Q: What surface does the binder cover on this target, a dual OB domain-containing protein from Pseudomonas? The binder is a 65-residue minibinder.

Target: MPYTKMLLCLACSQKPGGFCVAGKEFVAGRGAVGWVRPVNTGANSAITLDQRKYPSTYYAVKLDLIRIEFEGEDSTCFQAENHFVTAKRWTLERKFKPEMLQQVVDSPDGLWQTGCDSTRHGLNDRVHERKLAYPTTSLYLIKVGRINTIVETACDTGKKKLRGEFEYCGVTYRLWIKDIQWQKKYASFDDGEYPEDVNFLTISLGVIHTDGYAYKLIAAVY

Starting binder: MNLDDVYKVIRFIDEEGKEHIIFFTKKGIYNFEIVKDEDGKIKALIEEYFNLQTVKFTTKIYPLQ

Co-folded model of the target and the binder:
Amino acid sequence: MPYTKMLLCLACSQKPGGFCVAGKEFVAGRGAVGWVRPVNTGANSAITLDQRKYPSTYYAVKLDLIRIEFEGEDSTCFQAENHFVTAKRWTLERKFKPEMLQQVVDSPDGLWQTGCDSTRHGLNDRVHERKLAYPTTSLYLIKVGRINTIVETACDTGKKKLRGEFEYCGVTYRLWIKDIQWQKKYASFDDGEYPEDVNFLTISLGVIHTDGYAYKLIAAVY
Amino acid sequence: MNLDDVYKVIRFIDEEGKEHIIFFTKKGIYNFEIVKDEDGKIKALIEEYFNLQTVKFTTKIYPLQ
């Protein structure tokens, strides 16, 4: 039986095959109740650009409060929050201001496993699949004060890559930034480092890659 | 708005230069936009209220002149 959820979109980020959209569900009488990640069935679960398109022709973006119809939970993935969308068009209820996010912030003691298991260009940026519980929480909105945006041009593709460096609960992270709006902000910037004050980050733990790791990603900056 | 329920207040200026005060309560979030006349005097407050119990927004205008 299909069911409808009201989601505050807190991530709209790039992933192979499309987009990662995720948010916190609001339920009348209860307020914010937890994370939901809309997905498709099949090998490529990414949300398409067309699926993000409202009847008004605008696209779903972060801070939108969105009504989405679902047809079931995805129990086959370690990510605890995945729900299969139907073909019903998403509708916009209202936009939040980023200052309102204080109401929905999470307070994990850390961002999954940390330590010596980092990529060459990242820091504390991945978790080996053997260390994952099934299911596990894969999304957090955290309070931070600053981010250092690192712009690099990949020498093999010529494309800009963004990483963000930040501190949370005494640990430094350097993670890929997949937030589409943050990518647009820095699209014309020279390679380098750009520190700035921010208030919140959405952090996601992605699906397991062929190298056996799930990667931590900055899915949204606020 | 019930002031006894307020646990946080923030003030900011948005990208359009409009002044806001947000009051956080357990039951909802009040966002007041401060509307000024040509002389910089406050002439109205526009309240947008997000009710966490009903998951609905309402808007109310408070004229002050």
């Amino acid at each position: 039986m299909p069911y409808t959820k009201m989601l505050l979109c807190l991530a709209c980020s790039q992933k192979p095959g499309g987009f990662c959209v995720a948010g916190k569900e609001f339920v009348a009488g209860r307020g914010a109740v937890g994370w939901v990640r809309p997905v498709n069935t099949g090998a490529n679960s990414a949300i398409t650009l067309d699926q993000r398109k409202y009847p008004s022709t605008y696209y779903a973006v972060k801070l939108d409060l969105i009504r989405i119809e679902f047809e079931g939970e995805d129990s086959t993935c370690f990510q605890a929050e995945n729900h299969f969308v139907t073909a019903k068009r998403w509708t916009l209820e209202r936009k939040f201001k980023p200052e309102m996010l204080q109401q929905v912030v999470d307070s994990p003691d850390g961002l999954w496993q940390t330590g010596c298991d980092s990529t060459r260009h990242g820091l504390n940026d991945r978790v080996h699949e053997r260390k994952l519980a099934y299911p596990t929480t894969s999304l957090y909105l955290i309070k931070v004060g600053r981010i250092n945006t690192i712009v690099e041009t990949a020498c093999d593709t010529g494309k800009k890559k963004l990483r963000g460096e930040f501190e949370y609960c005494g640990v430094t992270y350097r993670l890929w930034i997949k937030d589409i709006q943050w990518q647009k902000k820095y699209a014309s910037f020279d390679d380098g480092e750009y520190p700035e004050d921010v208030n919140f980050l959405t952090i996601s733990l992605g699906v397991i890659h062929t190298d056996g790791y799930a990667y931590k990603l900055i899915a949204a900056v606020y | 708005m019930n002031l006894d329920d307020v646990y946080k207040v923030i003030r900011f200026i948005d990208e359009e230069g409009k002044e806001h005060i947000i009051f956080f309560t357990k039951k909802g979030i009040y966002n007041f936009e401060i509307v000024k006349d040509e002389d910089g005097k406050i002439k109205a407050l526009i309240e947008e209220y997000f009710n966490l119990q009903t998951v609905k927004f309402t808007t109310k205008i408070y004229p002050l002149q």

A: It covers several strands, their adjoining loops and a short helical stretch. Target residues Met6, Phe26, Leu65, Phe96 and Met100 provide nonpolar surface, while Arg94, Lys97, Glu99, Gln102 and Gln103 offer charged or polar groups. The binder meets them with its strands and a loop. All structures and outcomes here are computed rather than measured, with binding judged by how a model scores the interface.

Q: Each trial modifies the best design so far, the parent. What do I22L and L52Y do to the starting binder?

A: Together they are predicted to improve binding. On the binder's second strand, Leu22 keeps the isoleucine's contact with target Glu99 and also reaches Met100. In the loop, Tyr52 still lies against target Phe26 and Gln103, adding a hydrogen bond to Gln103 and packing against Gly31, while its backbone hydrogen bond moves from Gly31 to Gly29. Either substitution could improve the fit, and both are carried forward.

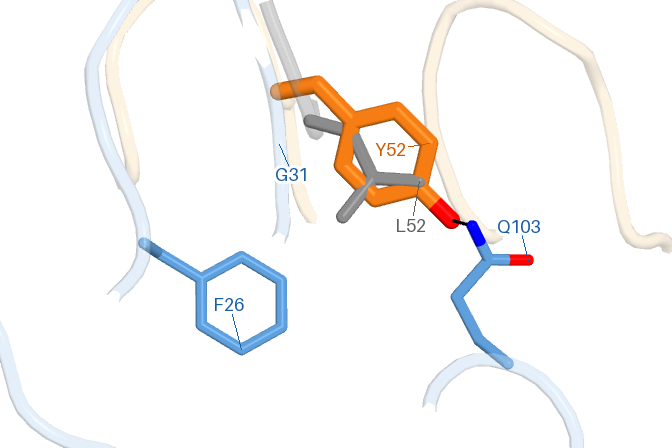
L52Y beside target Phe26, Gly31 and Gln103, with the old side chain gray, the new one orange and target residues blue. Only one of the repeated predictions is pictured each time, with dashes for its possible hydrogen bonds; the discussion ignores those that don't recur across predictions.

Q: What about N51D with Y52F?

A: This variant is predicted to bind more weakly, so the parent stays. Phe52 keeps the tyrosine's packing but loses the hydrogen bond to target Gln103 and the backbone bond to Gly29. Binder Asn31 also leaves target Lys97. Position 51, on the fourth strand, makes no lasting contact in either form, though its new charge cannot be ruled out as a cause.

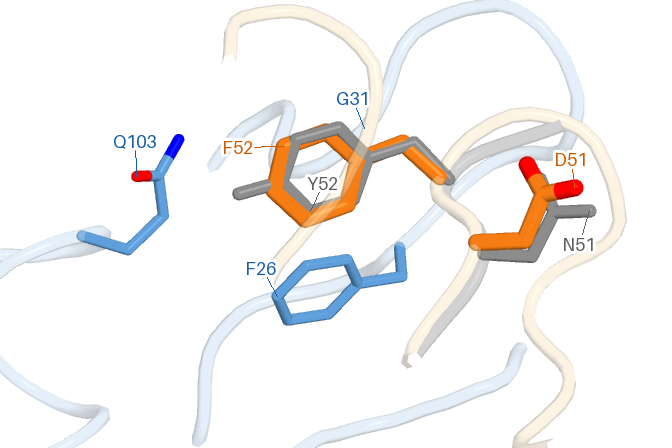
Y52F and N51D, with target Phe26, Gly31 and Gln103.

Q: How do L22N and F57W fare?

A: They bring a large predicted loss. In the parent, Leu22 touches target Glu99 and Met100, and Phe57, on the fifth strand, rests against target Arg94, Phe96 and Met100. The variant cannot be placed reliably, so its contacts are unknown. Asparagine may be too polar beside the methionine, or tryptophan too bulky for its site.

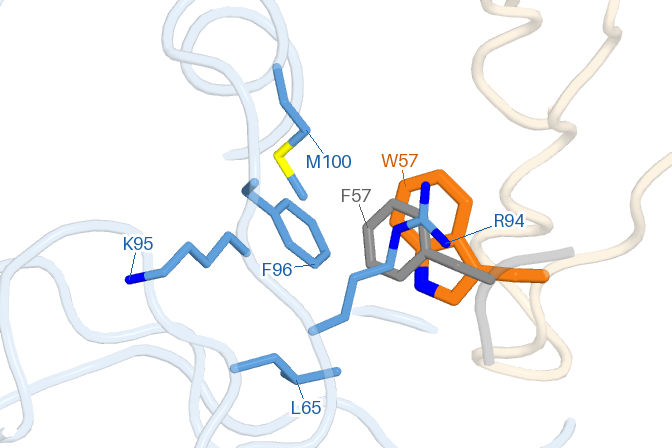
F57W near target Leu65, Arg94, Phe96 and Met100.

Q: And Y52F paired with V55L?

A: That pair is superior by the score and gives the new parent. Without the hydroxyl, Phe52 gives up the hydrogen bond to target Gln103, but this time it keeps the backbone bond to Gly29. On the fifth strand, Leu55 covers target Met6, Phe26, Val27 and Ala28 as valine did, perhaps filling that nonpolar patch more fully. The gain comes despite binder Asn31 and Phe57 losing touch with target Lys97 and Met100, respectively.

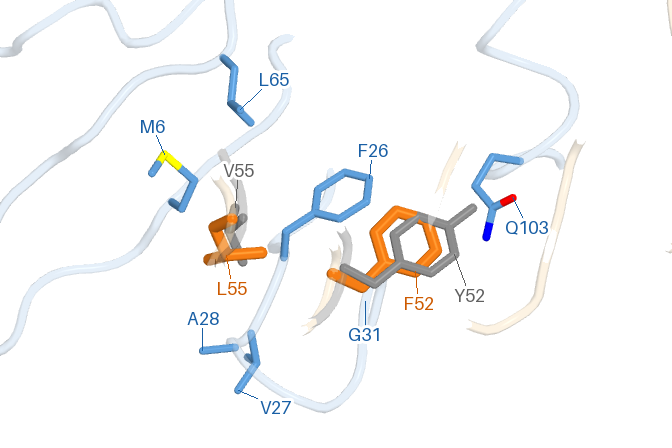
Y52F and V55L among target Met6, Phe26, Val27, Ala28, Gly31 and Gln103.

Q: What happens with E15K and F23Y?

A: Predicted binding is essentially unchanged, and neither is kept. Binder position 15, in a loop, and position 23, on the second strand, have no persistent contact with the target before or after, which fits that result.

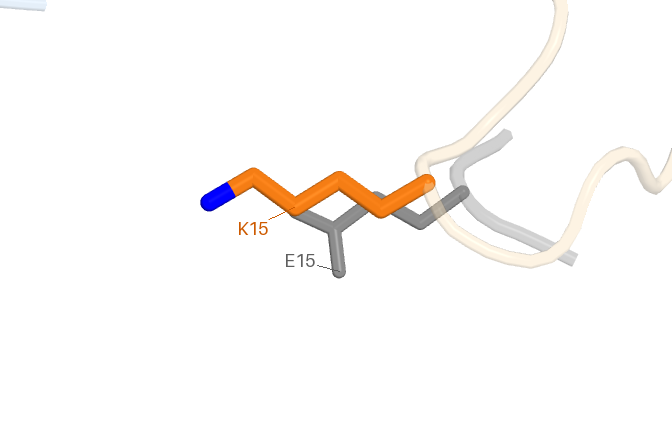
E15K, with no target residue near enough to be drawn.

Q: What comes of L55I and F57D?

A: They are predicted to weaken binding. Ile55 touches the same target residues as leucine. Asp57 forms a salt bridge with target Arg94, which binder Phe50 now also touches, but the contact between position 57 and target Phe96 disappears. The charge pair may be a poor exchange for aromatic packing, although isoleucine's different branching could also contribute.

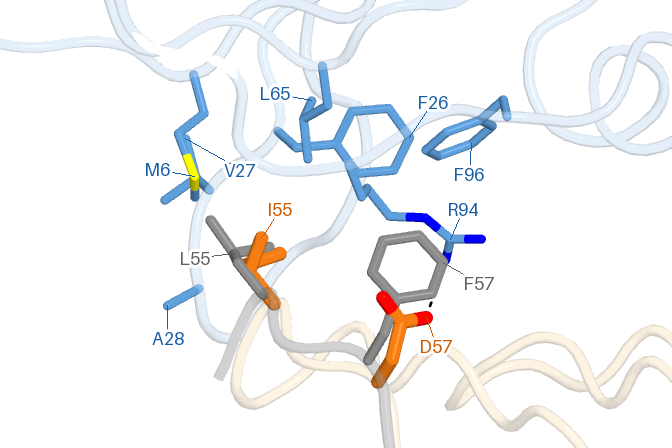
L55I and F57D, with target Met6, Phe26, Val27, Ala28, Arg94 and Phe96.

Q: Suppose the substitutions are F12K and L55W?

A: The result is far inferior by the score. The parent's Phe12, on the first strand, lies against target Lys97 and Glu99, and its Leu55 sits on the patch around target Phe26. No dependable arrangement emerges for the variant. Lysine might be repelled by Lys97, and tryptophan might overcrowd the patch.

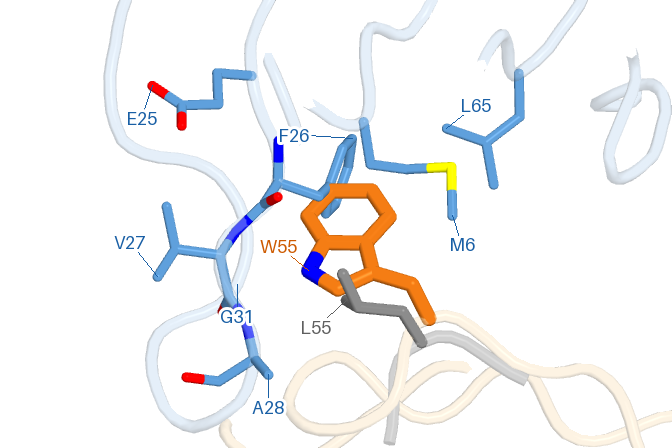
L55W, overlaid on the parent's pose, near target Met6, Phe26, Val27 and Ala28.

Q: And F12R with L55I?

A: Binding is predicted to be much weaker, again without a trustworthy pose. Ile55 preserved its contacts when paired with F57D, so suspicion falls more on binder position 12. A flat ring may suit the carbon stems of target Lys97 and Glu99 better than a flexible, charged chain does, but this trial does not isolate that effect.

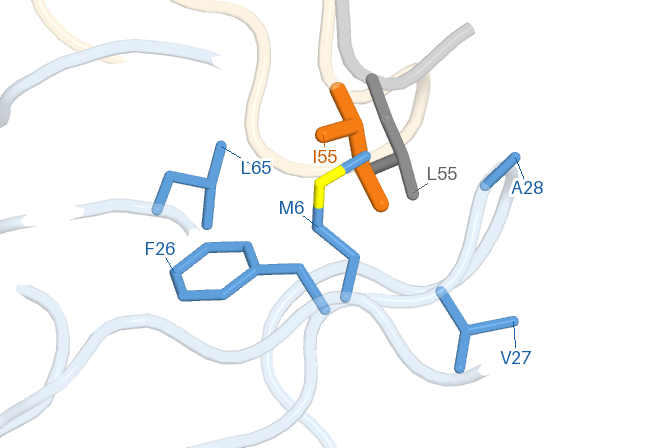
L55I beside target Met6, Phe26, Val27, Ala28 and Leu65.

Q: What is the outcome for F24I and F57S?

A: They are predicted to impair binding severely. In the parent, Phe24 on the second strand spans target Met100, Gln102 and Gln103, while Phe57 meets target Arg94 and Phe96. The variant's placement is too uncertain to read, but replacing both rings with smaller side chains plausibly removes much of that packing.

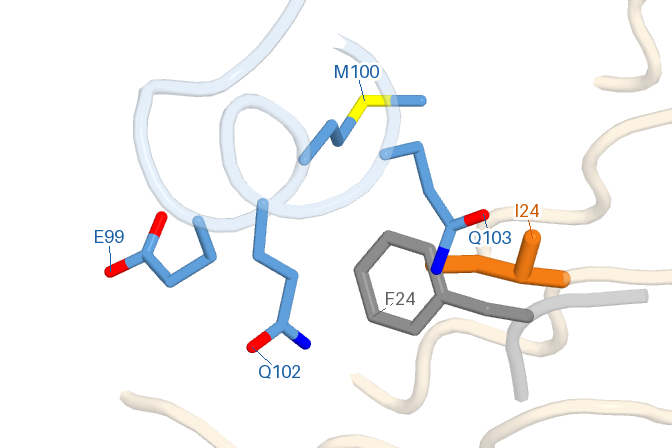
F24I against target Glu99, Met100, Gln102 and Gln103.

Q: How does the trial with F32Y and E48D turn out?

A: It yields a predicted gain, and both substitutions enter the parent. On the fourth strand, Asp48 keeps the salt bridge to target Arg94 with a shorter side chain. Position 32, on the third strand, has no stable target contact either way. Elsewhere, binder Asn31 regains target Lys97 and binder Phe57 regains target Met100, while binder Gln53 loses its backbone bond to target Gly29. The interface may settle differently, but the contacts give no clear cause.

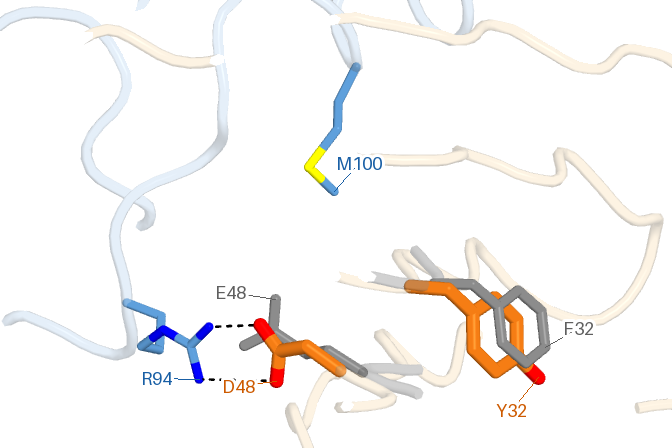
E48D and F32Y, with target Arg94 and Met100.

Q: What do F12N and H20Y do?

A: The predicted loss is large. Asn12 replaces the ring's packing against target Glu99 with a hydrogen bond. On the second strand, His20 only grazed target Lys97, whereas Tyr20 lies against Lys97 and Glu99 and hydrogen-bonds to the latter. Other contacts appear, including a salt bridge from binder Asp14 to Lys97. However, binder Lys56 loses its salt bridge to target Glu93, and binder Phe57 and Asn31 leave target Phe96 and Lys97, respectively. The added contacts apparently cannot make up for those lost.

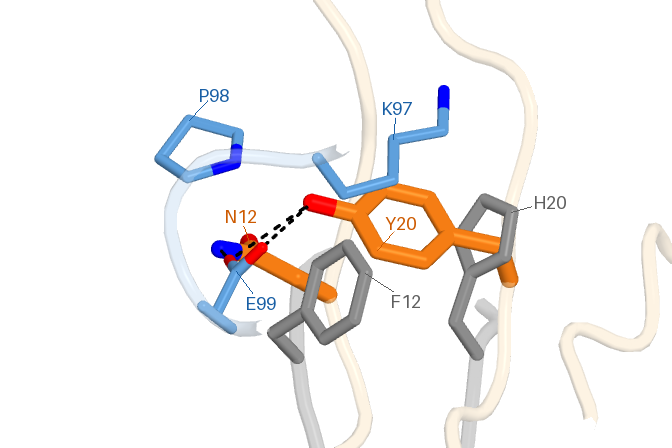
H20Y and F12N near target Lys97, Pro98 and Glu99.

Q: What about F12R together with D48F?

A: This design is predicted to bind far more weakly, and its position on the target is unresolved. It removes both the ring beside target Glu99 and the negative charge paired with target Arg94. Either could account for the result.

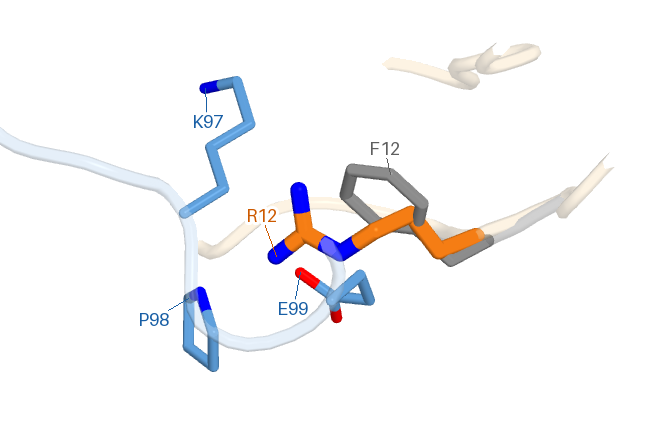
F12R, superimposed on the parent's pose, with target Lys97, Pro98 and Glu99.

Q: And F24L with N31T?

A: That combination is inferior by the score. Leu24 retains target Gln102 but no longer reaches Met100 or Gln103. On the third strand, Thr31 merely brushes target Lys97 and Met100, where asparagine packed against Lys97. Backbone hydrogen bonds form elsewhere, but binder Lys56 loses target Glu93, and binder Phe57 trades target Phe96 for Leu65. Thinner coverage of the target's helix is one likely explanation.

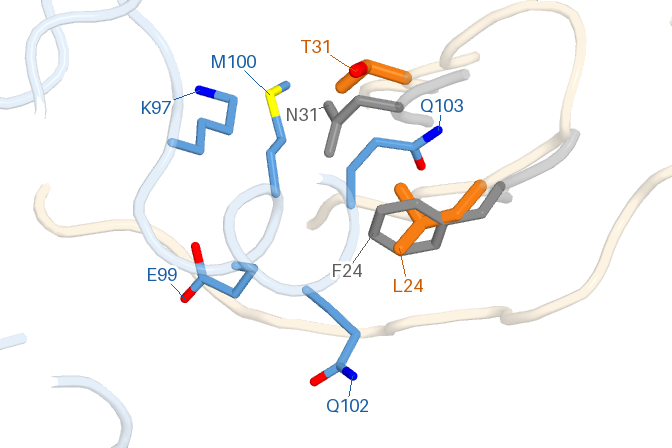
F24L and N31T beside target Lys97, Met100, Gln102 and Gln103.

Q: How do F12L and F52Y compare with the parent?

A: They are predicted to weaken binding sharply, leaving no credible pose. In the parent, Phe12 touches target Glu99, and Phe52 lies against target Gly31 and Gln103. Since an earlier parent accommodated Tyr52, Leu12 is the likelier cause, suggesting that nonpolar character alone is not enough at that position.

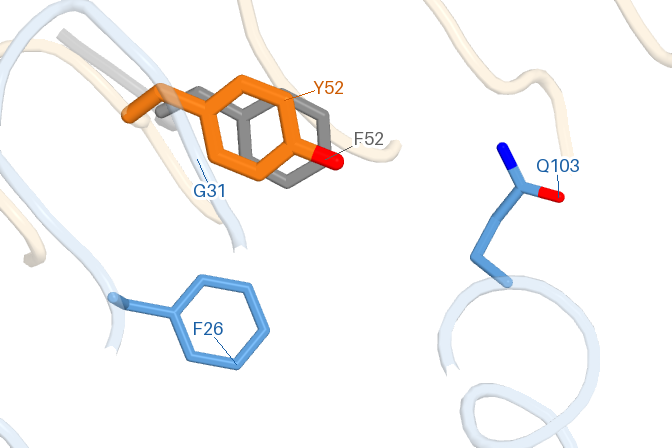
F52Y near target Phe26, Gly31 and Gln103.

Q: What follows from F50H and K56L?

A: A large predicted loss follows, and the variant's contacts cannot be assigned. The parent's Phe50, on the fourth strand, sits against target Phe26, Leu65 and Phe96, a nonpolar cluster that may suit the more polar histidine poorly. On the fifth strand, replacing Lys56 removes a like charge near target Arg67 but also forfeits the salt bridge to target Glu93.

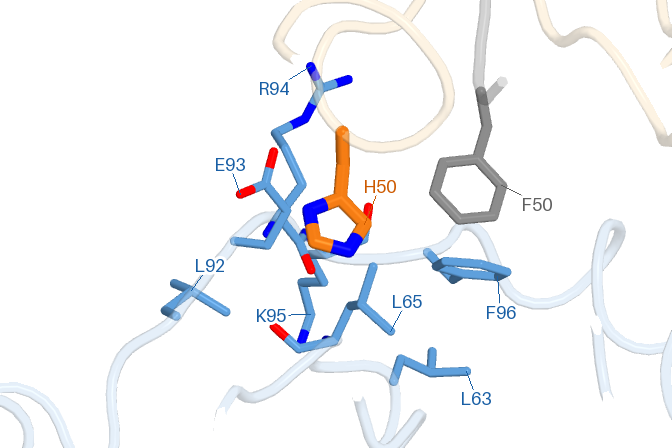
F50H, overlaid on the parent's pose, with target residues including Leu65, Arg94 and Phe96.

Q: What about Y7K and F23Y?

A: This variant is predicted to bind more tightly and becomes the parent. On the first strand, Tyr7 hydrogen-bonded to target Gln103, whereas Lys7 has no lasting contact. Position 23 remains off the interface, and binder Lys56 gains packing against target Glu93. F23Y made little difference alongside E15K, which hints at a role for Lys7, but the backgrounds differ and the contacts do not really explain the gain.

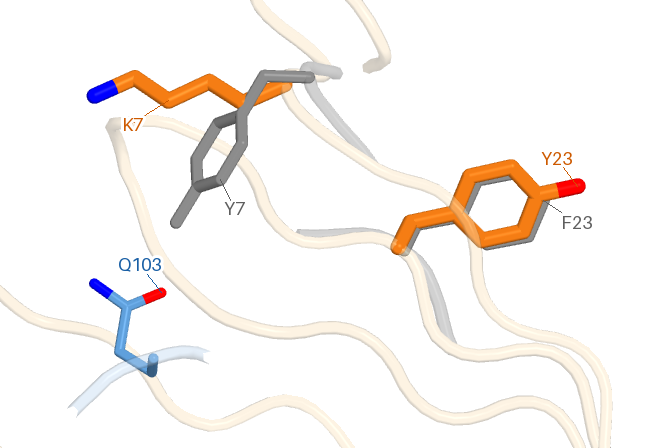
Y7K and F23Y, with target Gln103.

Q: How do N31H and L45V fare?

A: They are predicted to impair binding. His31 keeps target Lys97 and adds Met100, but binder Ile29 loses its own contact with Met100. Binder Lys56 stops packing against target Glu93, while binder Gln53 regains its backbone bond to target Gly29. Position 45, on the fourth strand, has no regular target contact in either form. Histidine may displace its neighbor, or valine may alter the binder's own packing.

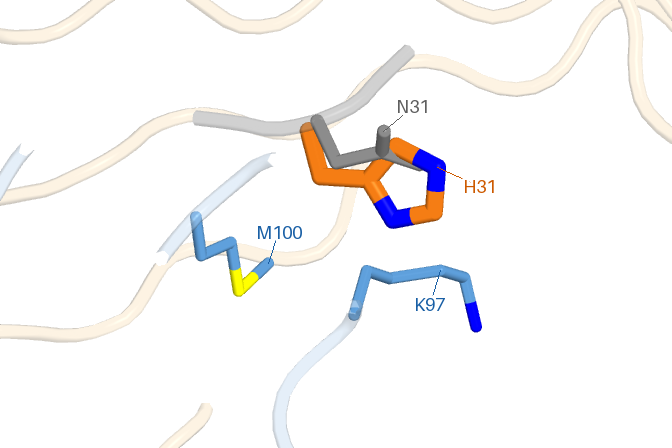
N31H beside target Lys97 and Met100.

Q: And F52Y with K56E?

A: By the score, this is far inferior to the parent. Tyr52 keeps the phenylalanine's contacts and adds a hydrogen bond to target Gln103. Glu56 loses the lysine's packing and salt bridge with target Glu93 and forms no stable pairing with nearby Arg67. The charge reversal is the more plausible cause, though it is not tested alone.

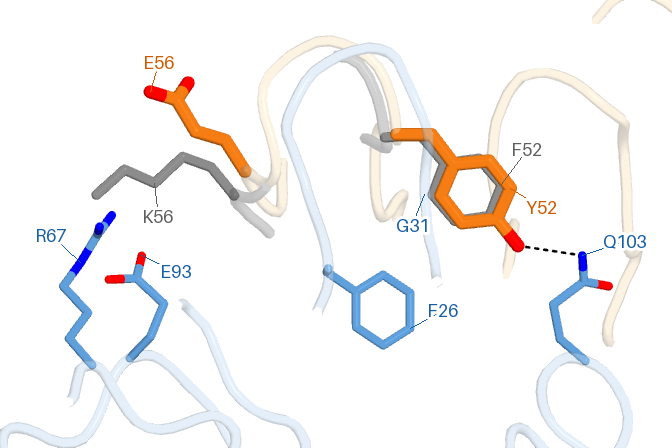
F52Y and K56E, with target Phe26, Gly31, Arg67, Glu93 and Gln103.

Q: Which design is best overall?

A: It is the parent carrying Y7K, I22L, F23Y, F32Y, E48D, L52F and V55L, which is predicted to bind much more tightly than the start and has a confidently modelled interface.

Final binder: MNLDDVKKVIRFIDEEGKEHILYFTKKGIYNYEIVKDEDGKIKALIEDYFNFQTLKFTTKIYPLQ

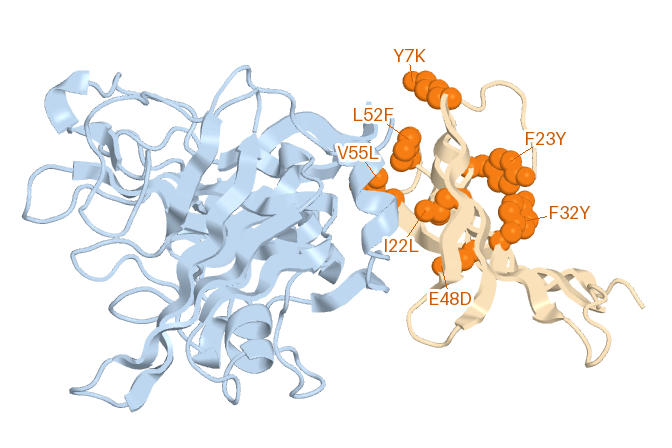
The whole final complex, with the target pale blue, the binder pale orange and side chains that differ from the start as orange spheres.

Q: What does this target want from a binder?

A: The predictions favor broad aromatic and nonpolar packing. On the target's strands and loops, that means binder Phe50 against Phe26, Leu65 and Phe96, binder Phe57 against Arg94 and Phe96, and binder Leu55 on the patch around Met6. Along the target's helix, from Glu99 to Gln103, they favor binder Phe12 and Phe24, accompanied by aliphatic Leu22 and Ile29. Binder position 52 accommodates phenylalanine or tyrosine, with its backbone bonded to target Gly29 in the favored designs.

They also favor complementary charges: an acidic residue at binder position 48 for target Arg94, and lysine at 56 for target Glu93. Because the substitutions come in pairs, individual roles remain inferences. Still, every variant that replaces binder Phe12, Phe24, Phe50 or Phe57, or removes either charge pairing, shows a predicted loss, so the predictions argue against giving these up, even for new hydrogen bonds or salt bridges.